A glutamate set among the largely hydrophobic side chains of a helix marks this site on UDP-glucose 4-epimerase from Burkholderia. Our binder is a nanobody, and each candidate is compared with the baseline, the best design so far. The structures are modeled, so read every effect on binding as computed rather than measured.

The target, possibly a single domain of the enzyme: MTLQGNIHERDWSVEVETRPCESGEFRCRVSVEHGTGAGRFHHTFEHSHAYPTEHEAMIEGLRAGMTWIELKMSQAFNV

The starting nanobody: QVKLEESGGGLVQAGRSLRLSCAASEHLSNANVAGWFRQAPGKERESVAVIFNYSGRTSYADSVKGRFTISRDNAKKTLYLQMNSLKPEDTAVYYCAAVFSSGGDEASWGQGTQVTVSS

Modelled complex:
Amino acid sequence: MTLQGNIHERDWSVEVETRPCESGEFRCRVSVEHGTGAGRFHHTFEHSHAYPTEHEAMIEGLRAGMTWIELKMSQAFNV
Amino acid sequence: QVKLEESGGGLVQAGRSLRLSCAASEHLSNANVAGWFRQAPGKERESVAVIFNYSGRTSYADSVKGRFTISRDNAKKTLYLQMNSLKPEDTAVYYCAAVFSSGGDEASWGQGTQVTVSS
Repeated sequence: MTLQGNIHERDWSVEVETRPCESGEFRCRVSVEHGTGAGRFHHTFEHSHAYPTEHEAMIEGLRAGMTWIELKMSQAFNV
Repeated sequence: QVKLEESGGGLVQAGRSLRLSCAASEHLSNANVAGWFRQAPGKERESVAVIFNYSGRTSYADSVKGRFTISRDNAKKTLYLQMNSLKPEDTAVYYCAAVFSSGGDEASWGQGTQVTVSS
């Protein structure tokens, strides 16, 4: 059984899906969407770290997705 | 276009404090990210402090950590920078900027406010 979590806001979202790995730990796949029109993007990645529990993997996956969006949005300042 | 206007700059002695304000024409809850930036004479503009709407996380330049605090008041549509223990090297034009949903991926910038810190 996989655990899914998401955060959905007006112009962005993060979705996480957990999966077990051979170690008995859990990894996650993170999908992010952001923007409207010409600035819209969608990006999916595998979190590089495995966690002891499915809940922890889901929570850390959500954090990783939000961090990715934060870094992407900060590029608009060009500094 | 969302308009941003800085205020609160001026001449101040080293060790003293100033509070900058940035008035926005739109609620800051509609800004995905907002921040304060500065440019000293002859230097490139640099990030000072940034606040992220959806996480509430803040990020600071190492040179201002522990002395400056970014905050916002969405009801007043205002972004603040509390600057304590000011140093001469903090002398710069300070800009507020934000990325609003209505502006796509482009930042809206204020025109800047001068902060001058004397010894």

Numbering runs sequentially along each chain, not by an antibody scheme, and swaps are always in the binder.

We begin with Asn32Ser + Ala97Met, in CDR1 and CDR3, which is expected to reduce affinity. Neither this candidate nor the starting design can be placed reliably on the target, so contacts offer no explanation.

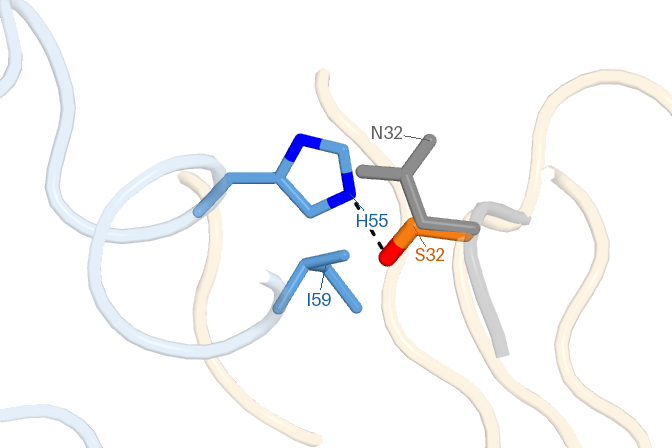
Asn32Ser near target His55 and Ile59, superimposed, with the old side chain gray, the new orange and target residues blue. These views use one predicted model apiece and draw its polar contacts as dashes; the description keeps to bonds found in a majority of the models.

For Asn30Glu + Phe52Tyr + Asp105Arg, one swap per CDR, the predicted effect is positive. A defined binding mode emerges: Glu30 forms a salt bridge with target Arg10, Tyr52 rests against target Glu70, and Arg105 lies against target Phe41. Charge pairing and packing may both help, though no swap can be credited alone. All three enter the baseline.

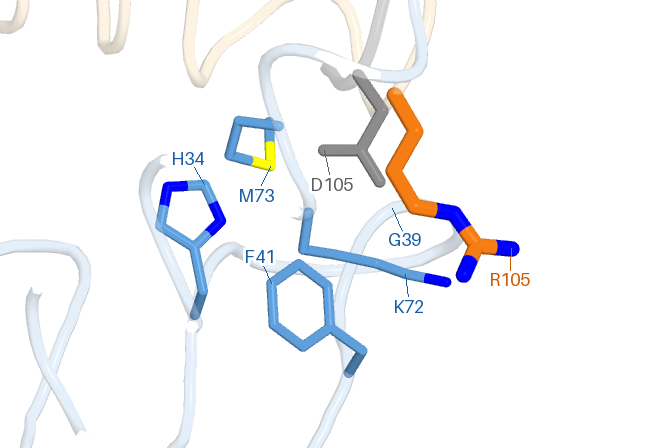
Asp105Arg with target His34, Gly39, Phe41, Lys72 and Met73.

Val33Pro + Ser55Ala + Arg105Ala is expected to reduce affinity. The binding mode becomes uncertain. In the baseline, CDR1's Val33 meets target Ser74 and Phe77, while CDR2's Ser55 hydrogen-bonds to target Glu70 through both backbone and side chain. Alanine lacks that hydroxyl, and proline may distort CDR1.

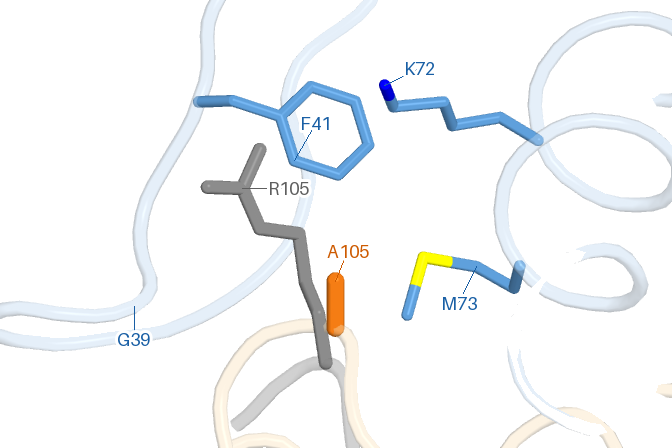
Arg105Ala beside target Gly39, Phe41, Lys72 and Met73.

With Glu30Tyr + Ser55His + Ala107Met, the predicted effect is strongly negative. No dependable complex results. The swaps remove the charge paired with target Arg10 and the hydroxyl bonded to target Glu70. Methionine may also crowd the spot where CDR3's Ala107 fits against target Ala76 and Phe77.

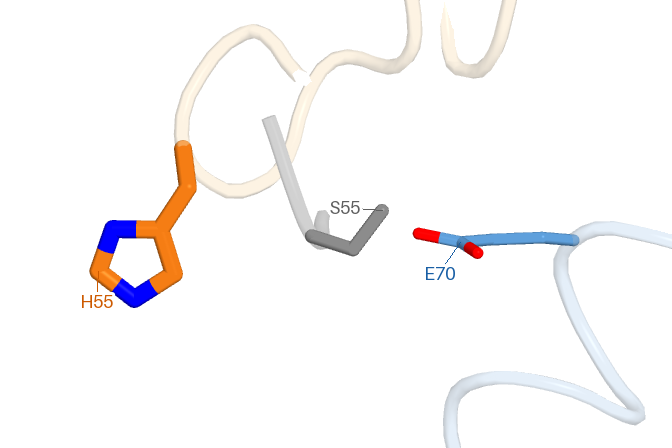
Ser55His overlaid on the baseline complex, beside target Glu70.

Asn32Leu + Tyr54Pro + Arg105Lys is expected to reduce affinity sharply. Its placement is unresolved. Leucine cannot reproduce Asn32's hydrogen bond to target His34, and proline removes the CDR2 aromatic ring that covers target Trp12, Ile69 and Glu70. Either could matter, as could altering the contact with target Phe41.

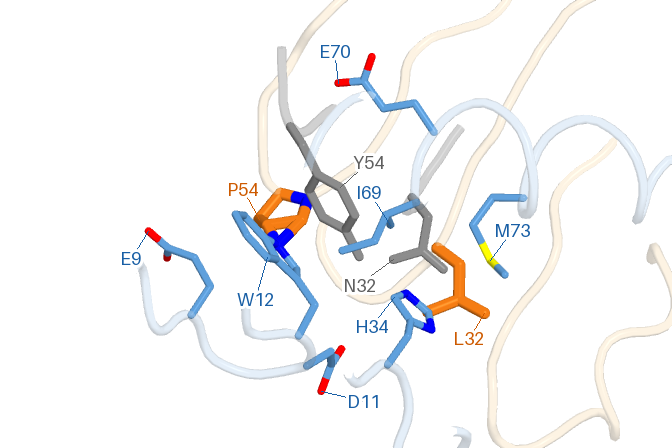
Asn32Leu + Tyr54Pro near target Trp12, His34, Ile69 and Glu70.

Asn32Phe + Tyr54Phe is expected to enhance affinity greatly. Where Asn32 reaches target His34 and Met73, Phe32 gives up the hydrogen bond but adds target Trp12, Ile69 and Glu70. Phe54 trades target Ile69 for Met66 and bonds through its backbone to target Glu70. Nonpolar rings plausibly suit this hydrophobic patch. Elsewhere, Tyr52 gains target Leu71 and Ser74, Val99 gains target Ala76, and Glu30 loses its salt bridge. Both swaps carry forward.

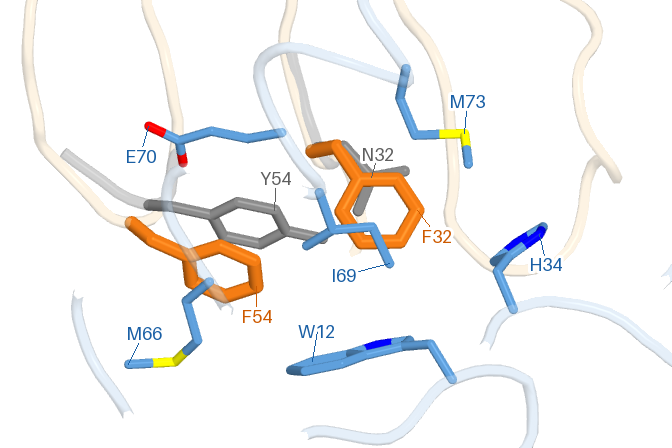
Asn32Phe + Tyr54Phe, superimposed, with target Trp12, His34, Met66, Glu70 and Met73.

The predicted effect of Val33Tyr + Ser55Asn + Ala97Arg is strongly negative. The model settles on no clear arrangement. Binder Val33 and Ala97 both sit against target Phe77, where much larger side chains may not fit, and asparagine may disturb the bonding to target Glu70.

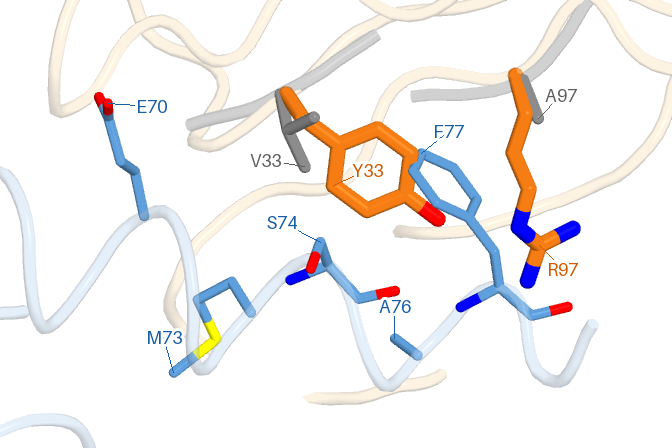
Val33Tyr + Ala97Arg overlaid on the baseline complex, near target Met73, Ser74 and Phe77.

For Gly35Leu + Arg105Gln + Glu106Tyr, expect a large reduction in affinity. In the baseline, Gly35 in CDR1 grazes target Phe77, Glu106 in CDR3 grazes target Ala76, and Arg105 bonds to the backbone of target Gly39. Added bulk might obstruct the approach, but without a trustworthy complex the cause stays open.

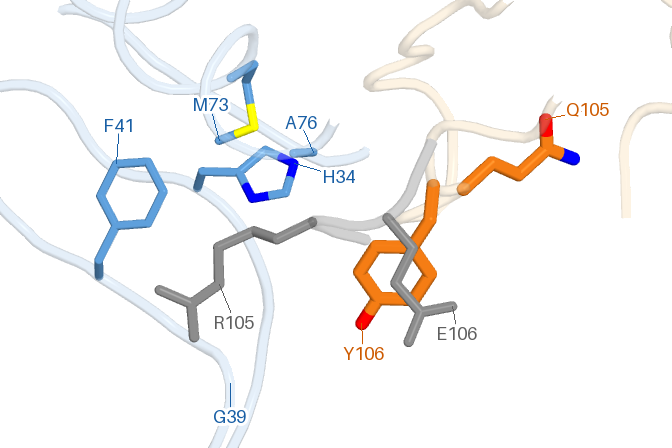
Arg105Gln + Glu106Tyr overlaid on the baseline complex, near target Gly39, Phe41 and Ala76.

Phe32His + Phe54Trp leaves predicted affinity about unchanged. His32 hydrogen-bonds to target His34 but leaves target Glu70, while Trp54 exchanges target Trp12 for Arg63. Binder Ser101 gains a bond to target Asp11, whereas Arg105 loses target Met73 and approaches the similarly charged target Lys72. Gains and losses seem to cancel, and the baseline stays.

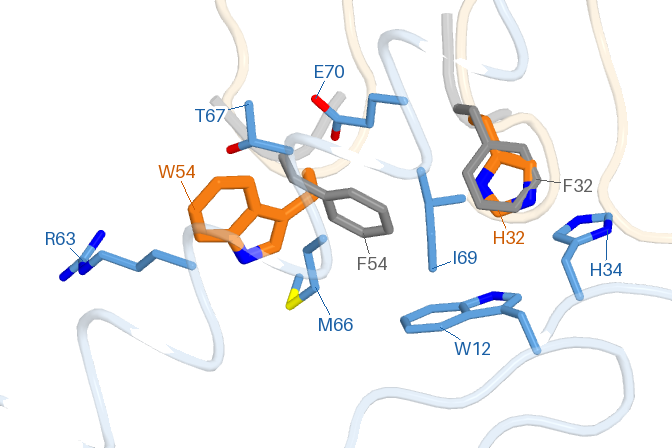
Phe32His + Phe54Trp among target Trp12, His34, Arg63, Met66 and Glu70.

Asn53Gln + Arg105Gly has a positive predicted effect. In CDR2, a glancing contact with target Glu70 becomes a backbone hydrogen bond. Gly105 surrenders arginine's contacts with target Gly39 and Phe41 and only skims the surface, while Val99 loses target Ala76. The new bond or a more flexible CDR3 may outweigh these losses. Both swaps join the baseline.

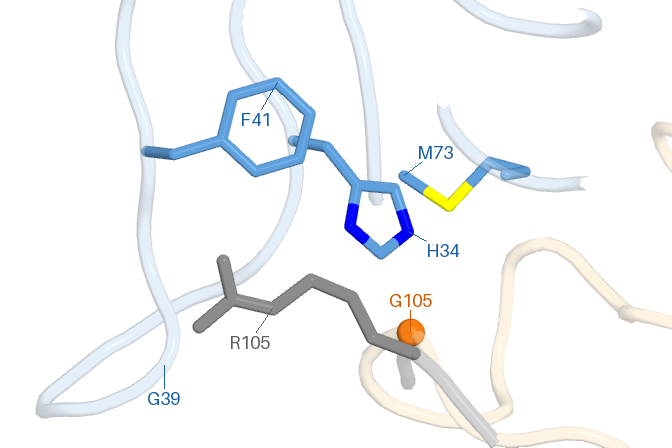
Arg105Gly with target His34, Gly39, Phe41 and Met73.

Phe54Trp + Val99Arg + Ser102Arg is expected to reduce affinity substantially. The binder's position becomes unreliable. Trp54 is tolerated alongside His32, so suspicion falls on the CDR3 arginines, particularly Arg99, which puts a charge where valine lies against hydrophobic target Met73 and Phe77.

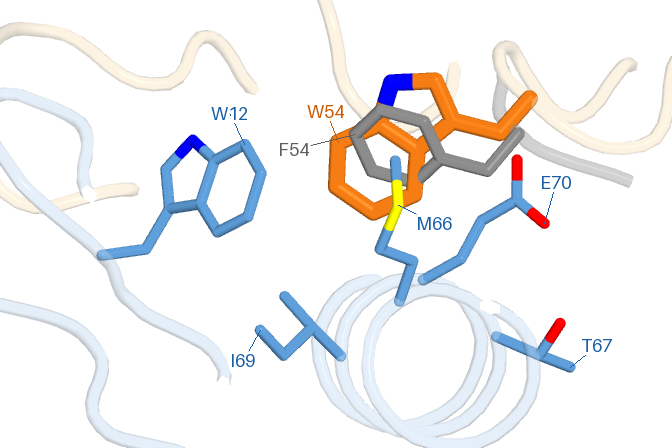
Phe54Trp beside target Trp12, Met66, Ile69 and Glu70.

With Gln53Arg + Ala97Val, the predicted effect is negative. Arg53 keeps the backbone bond to target Glu70, and Val97 still meets target Phe77. That ring gains binder Val50 but loses binder Trp109, suggesting that even modest added bulk rearranges its surroundings.

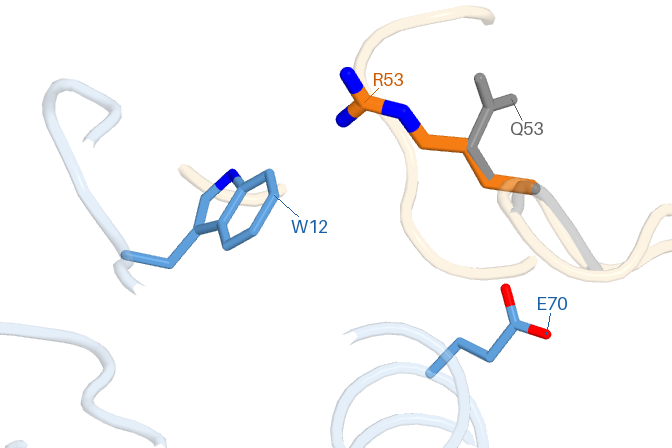
Gln53Arg near target Trp12 and Glu70.

Phe54Ile + Ser101Arg is expected to reduce affinity. Ile54 retains hydrophobic contacts but loses the backbone bond to target Glu70. In CDR3, Arg101 replaces a backbone bond to target His34 with a salt bridge to target Asp11, close to the positive target Arg10. Binder Phe32 loses target Trp12, Ile69 and Glu70. Further salt bridges from binder Glu30 and Arg57 apparently fail to compensate.

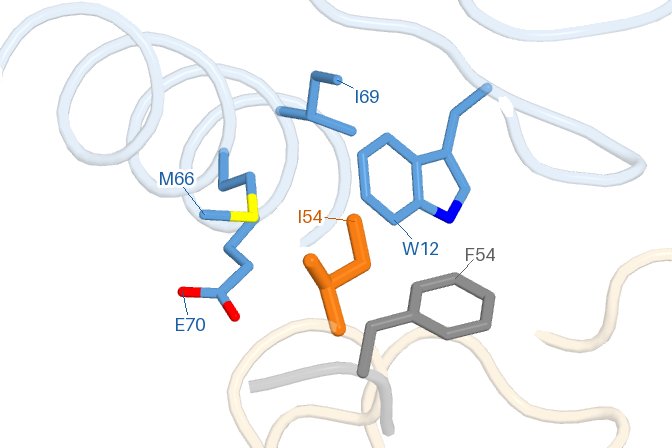
Phe54Ile, superimposed, with target Trp12, Met66, Ile69 and Glu70.

The predicted effect of Phe32Trp + Glu106Trp is negative. Trp32 adds target Met66 and a hydrogen bond to target His34, while Trp106, like the glutamate, merely brushes target Ala76. However, Phe54 stops packing against target Glu70 and Ser101 loses its bond to target His34. The larger ring at binder position 32 may displace its neighbors.

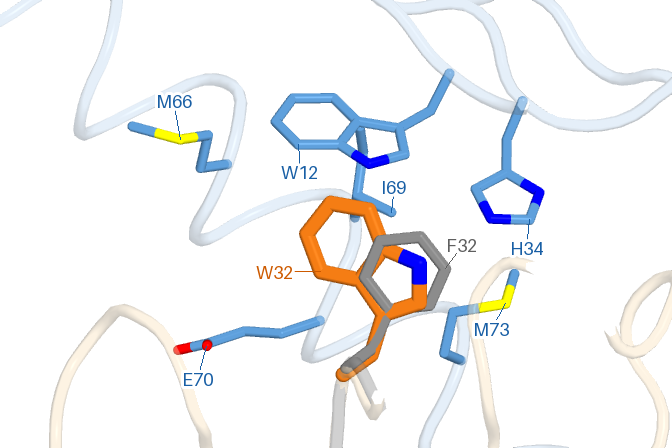
Phe32Trp among target Trp12, His34, Met66, Ile69 and Met73.

Ala98Tyr + Gly104Tyr, both in CDR3, is expected to reduce affinity. Tyr98 only grazes target Phe77, and Tyr104 only grazes target His34 and Thr36, while Gly103 gains a backbone bond to target Asp11. These contacts do not explain the decline.

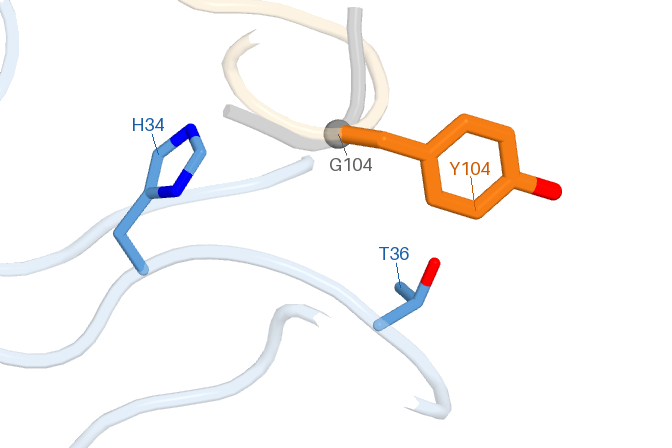
Gly104Tyr beside target His34 and Thr36.

Phe32Tyr + Phe54His has a strongly negative predicted effect. Tyr32 bonds to target His34 but leaves target Glu70, and His54 keeps phenylalanine's partners. Tyr52 loses target Ser74, and Ser101 loses its bond to target His34. Burying more polar rings may be costly, although the earlier neutral result with His32 argues against blaming polarity at that position alone.

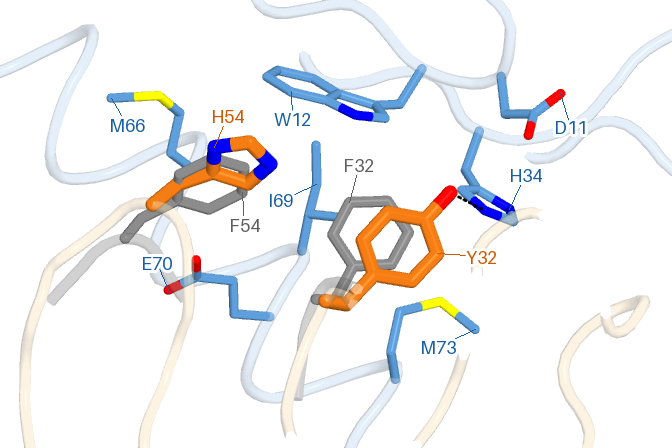
Phe32Tyr + Phe54His with target Trp12, His34, Met66, Glu70 and Met73.

From Phe32Leu + Gln53His, expect greatly reduced affinity. His53 preserves the backbone bond to target Glu70, but Leu32 holds only target Trp12 and Met73, and Ser101's bond to target His34 disappears. Leucine probably cannot span the patch as a flat ring does.

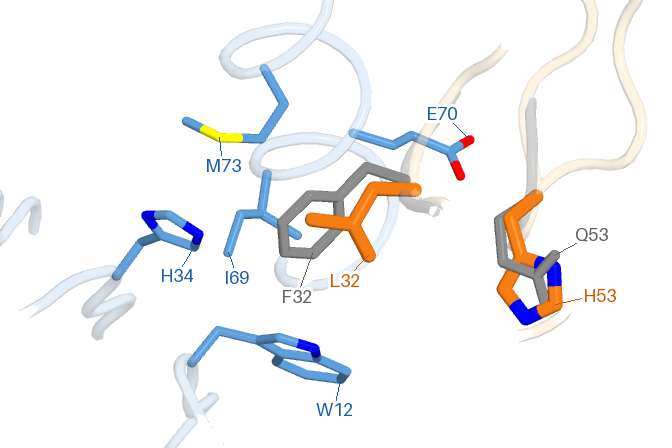
Phe32Leu + Gln53His near target Trp12, His34, Ile69, Glu70 and Met73.

The best design overall carries Asn30Glu + Asn32Phe + Phe52Tyr + Asn53Gln + Tyr54Phe + Asp105Gly. Together these swaps are expected to enhance affinity greatly over the start, with moderate confidence in the modeled interface.

Its sequence: QVKLEESGGGLVQAGRSLRLSCAASEHLSEAFVAGWFRQAPGKERESVAVIYQFSGRTSYADSVKGRFTISRDNAKKTLYLQMNSLKPEDTAVYYCAAVFSSGGGEASWGQGTQVTVSS

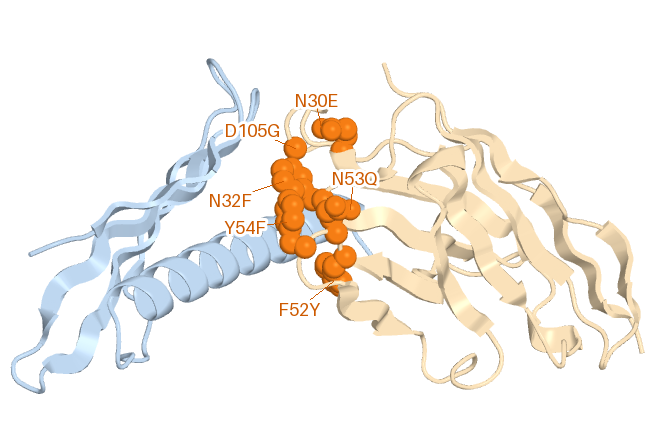
The whole complex, with the target pale blue, the binder pale orange and side chains that differ from the start as orange spheres.

What does this target want? The predictions favor aromatic rings at binder positions 32 and 54, with paired phenylalanines covering target Trp12, His34, Met66, Ile69 and Met73; histidine plus tryptophan does about as well. Around target Glu70, they favor Tyr52's ring, backbone hydrogen bonds from binder positions 53 to 55, and Ser55's small hydroxyl side chain. Around target Phe77, they favor the binder's compact, nonpolar Val33, Ala97, Val99 and Ala107, backed by framework Phe37 and Trp109. In CDR3, they also favor keeping Ser101's backbone bond to target His34, and position 105 needs no long side chain.

Because the swaps come in groups, individual preferences remain inferences. Still, the predictions argue against bulk or charge near target Phe77, against replacing binder Ser55, and against sacrificing aromatic packing for extra salt bridges.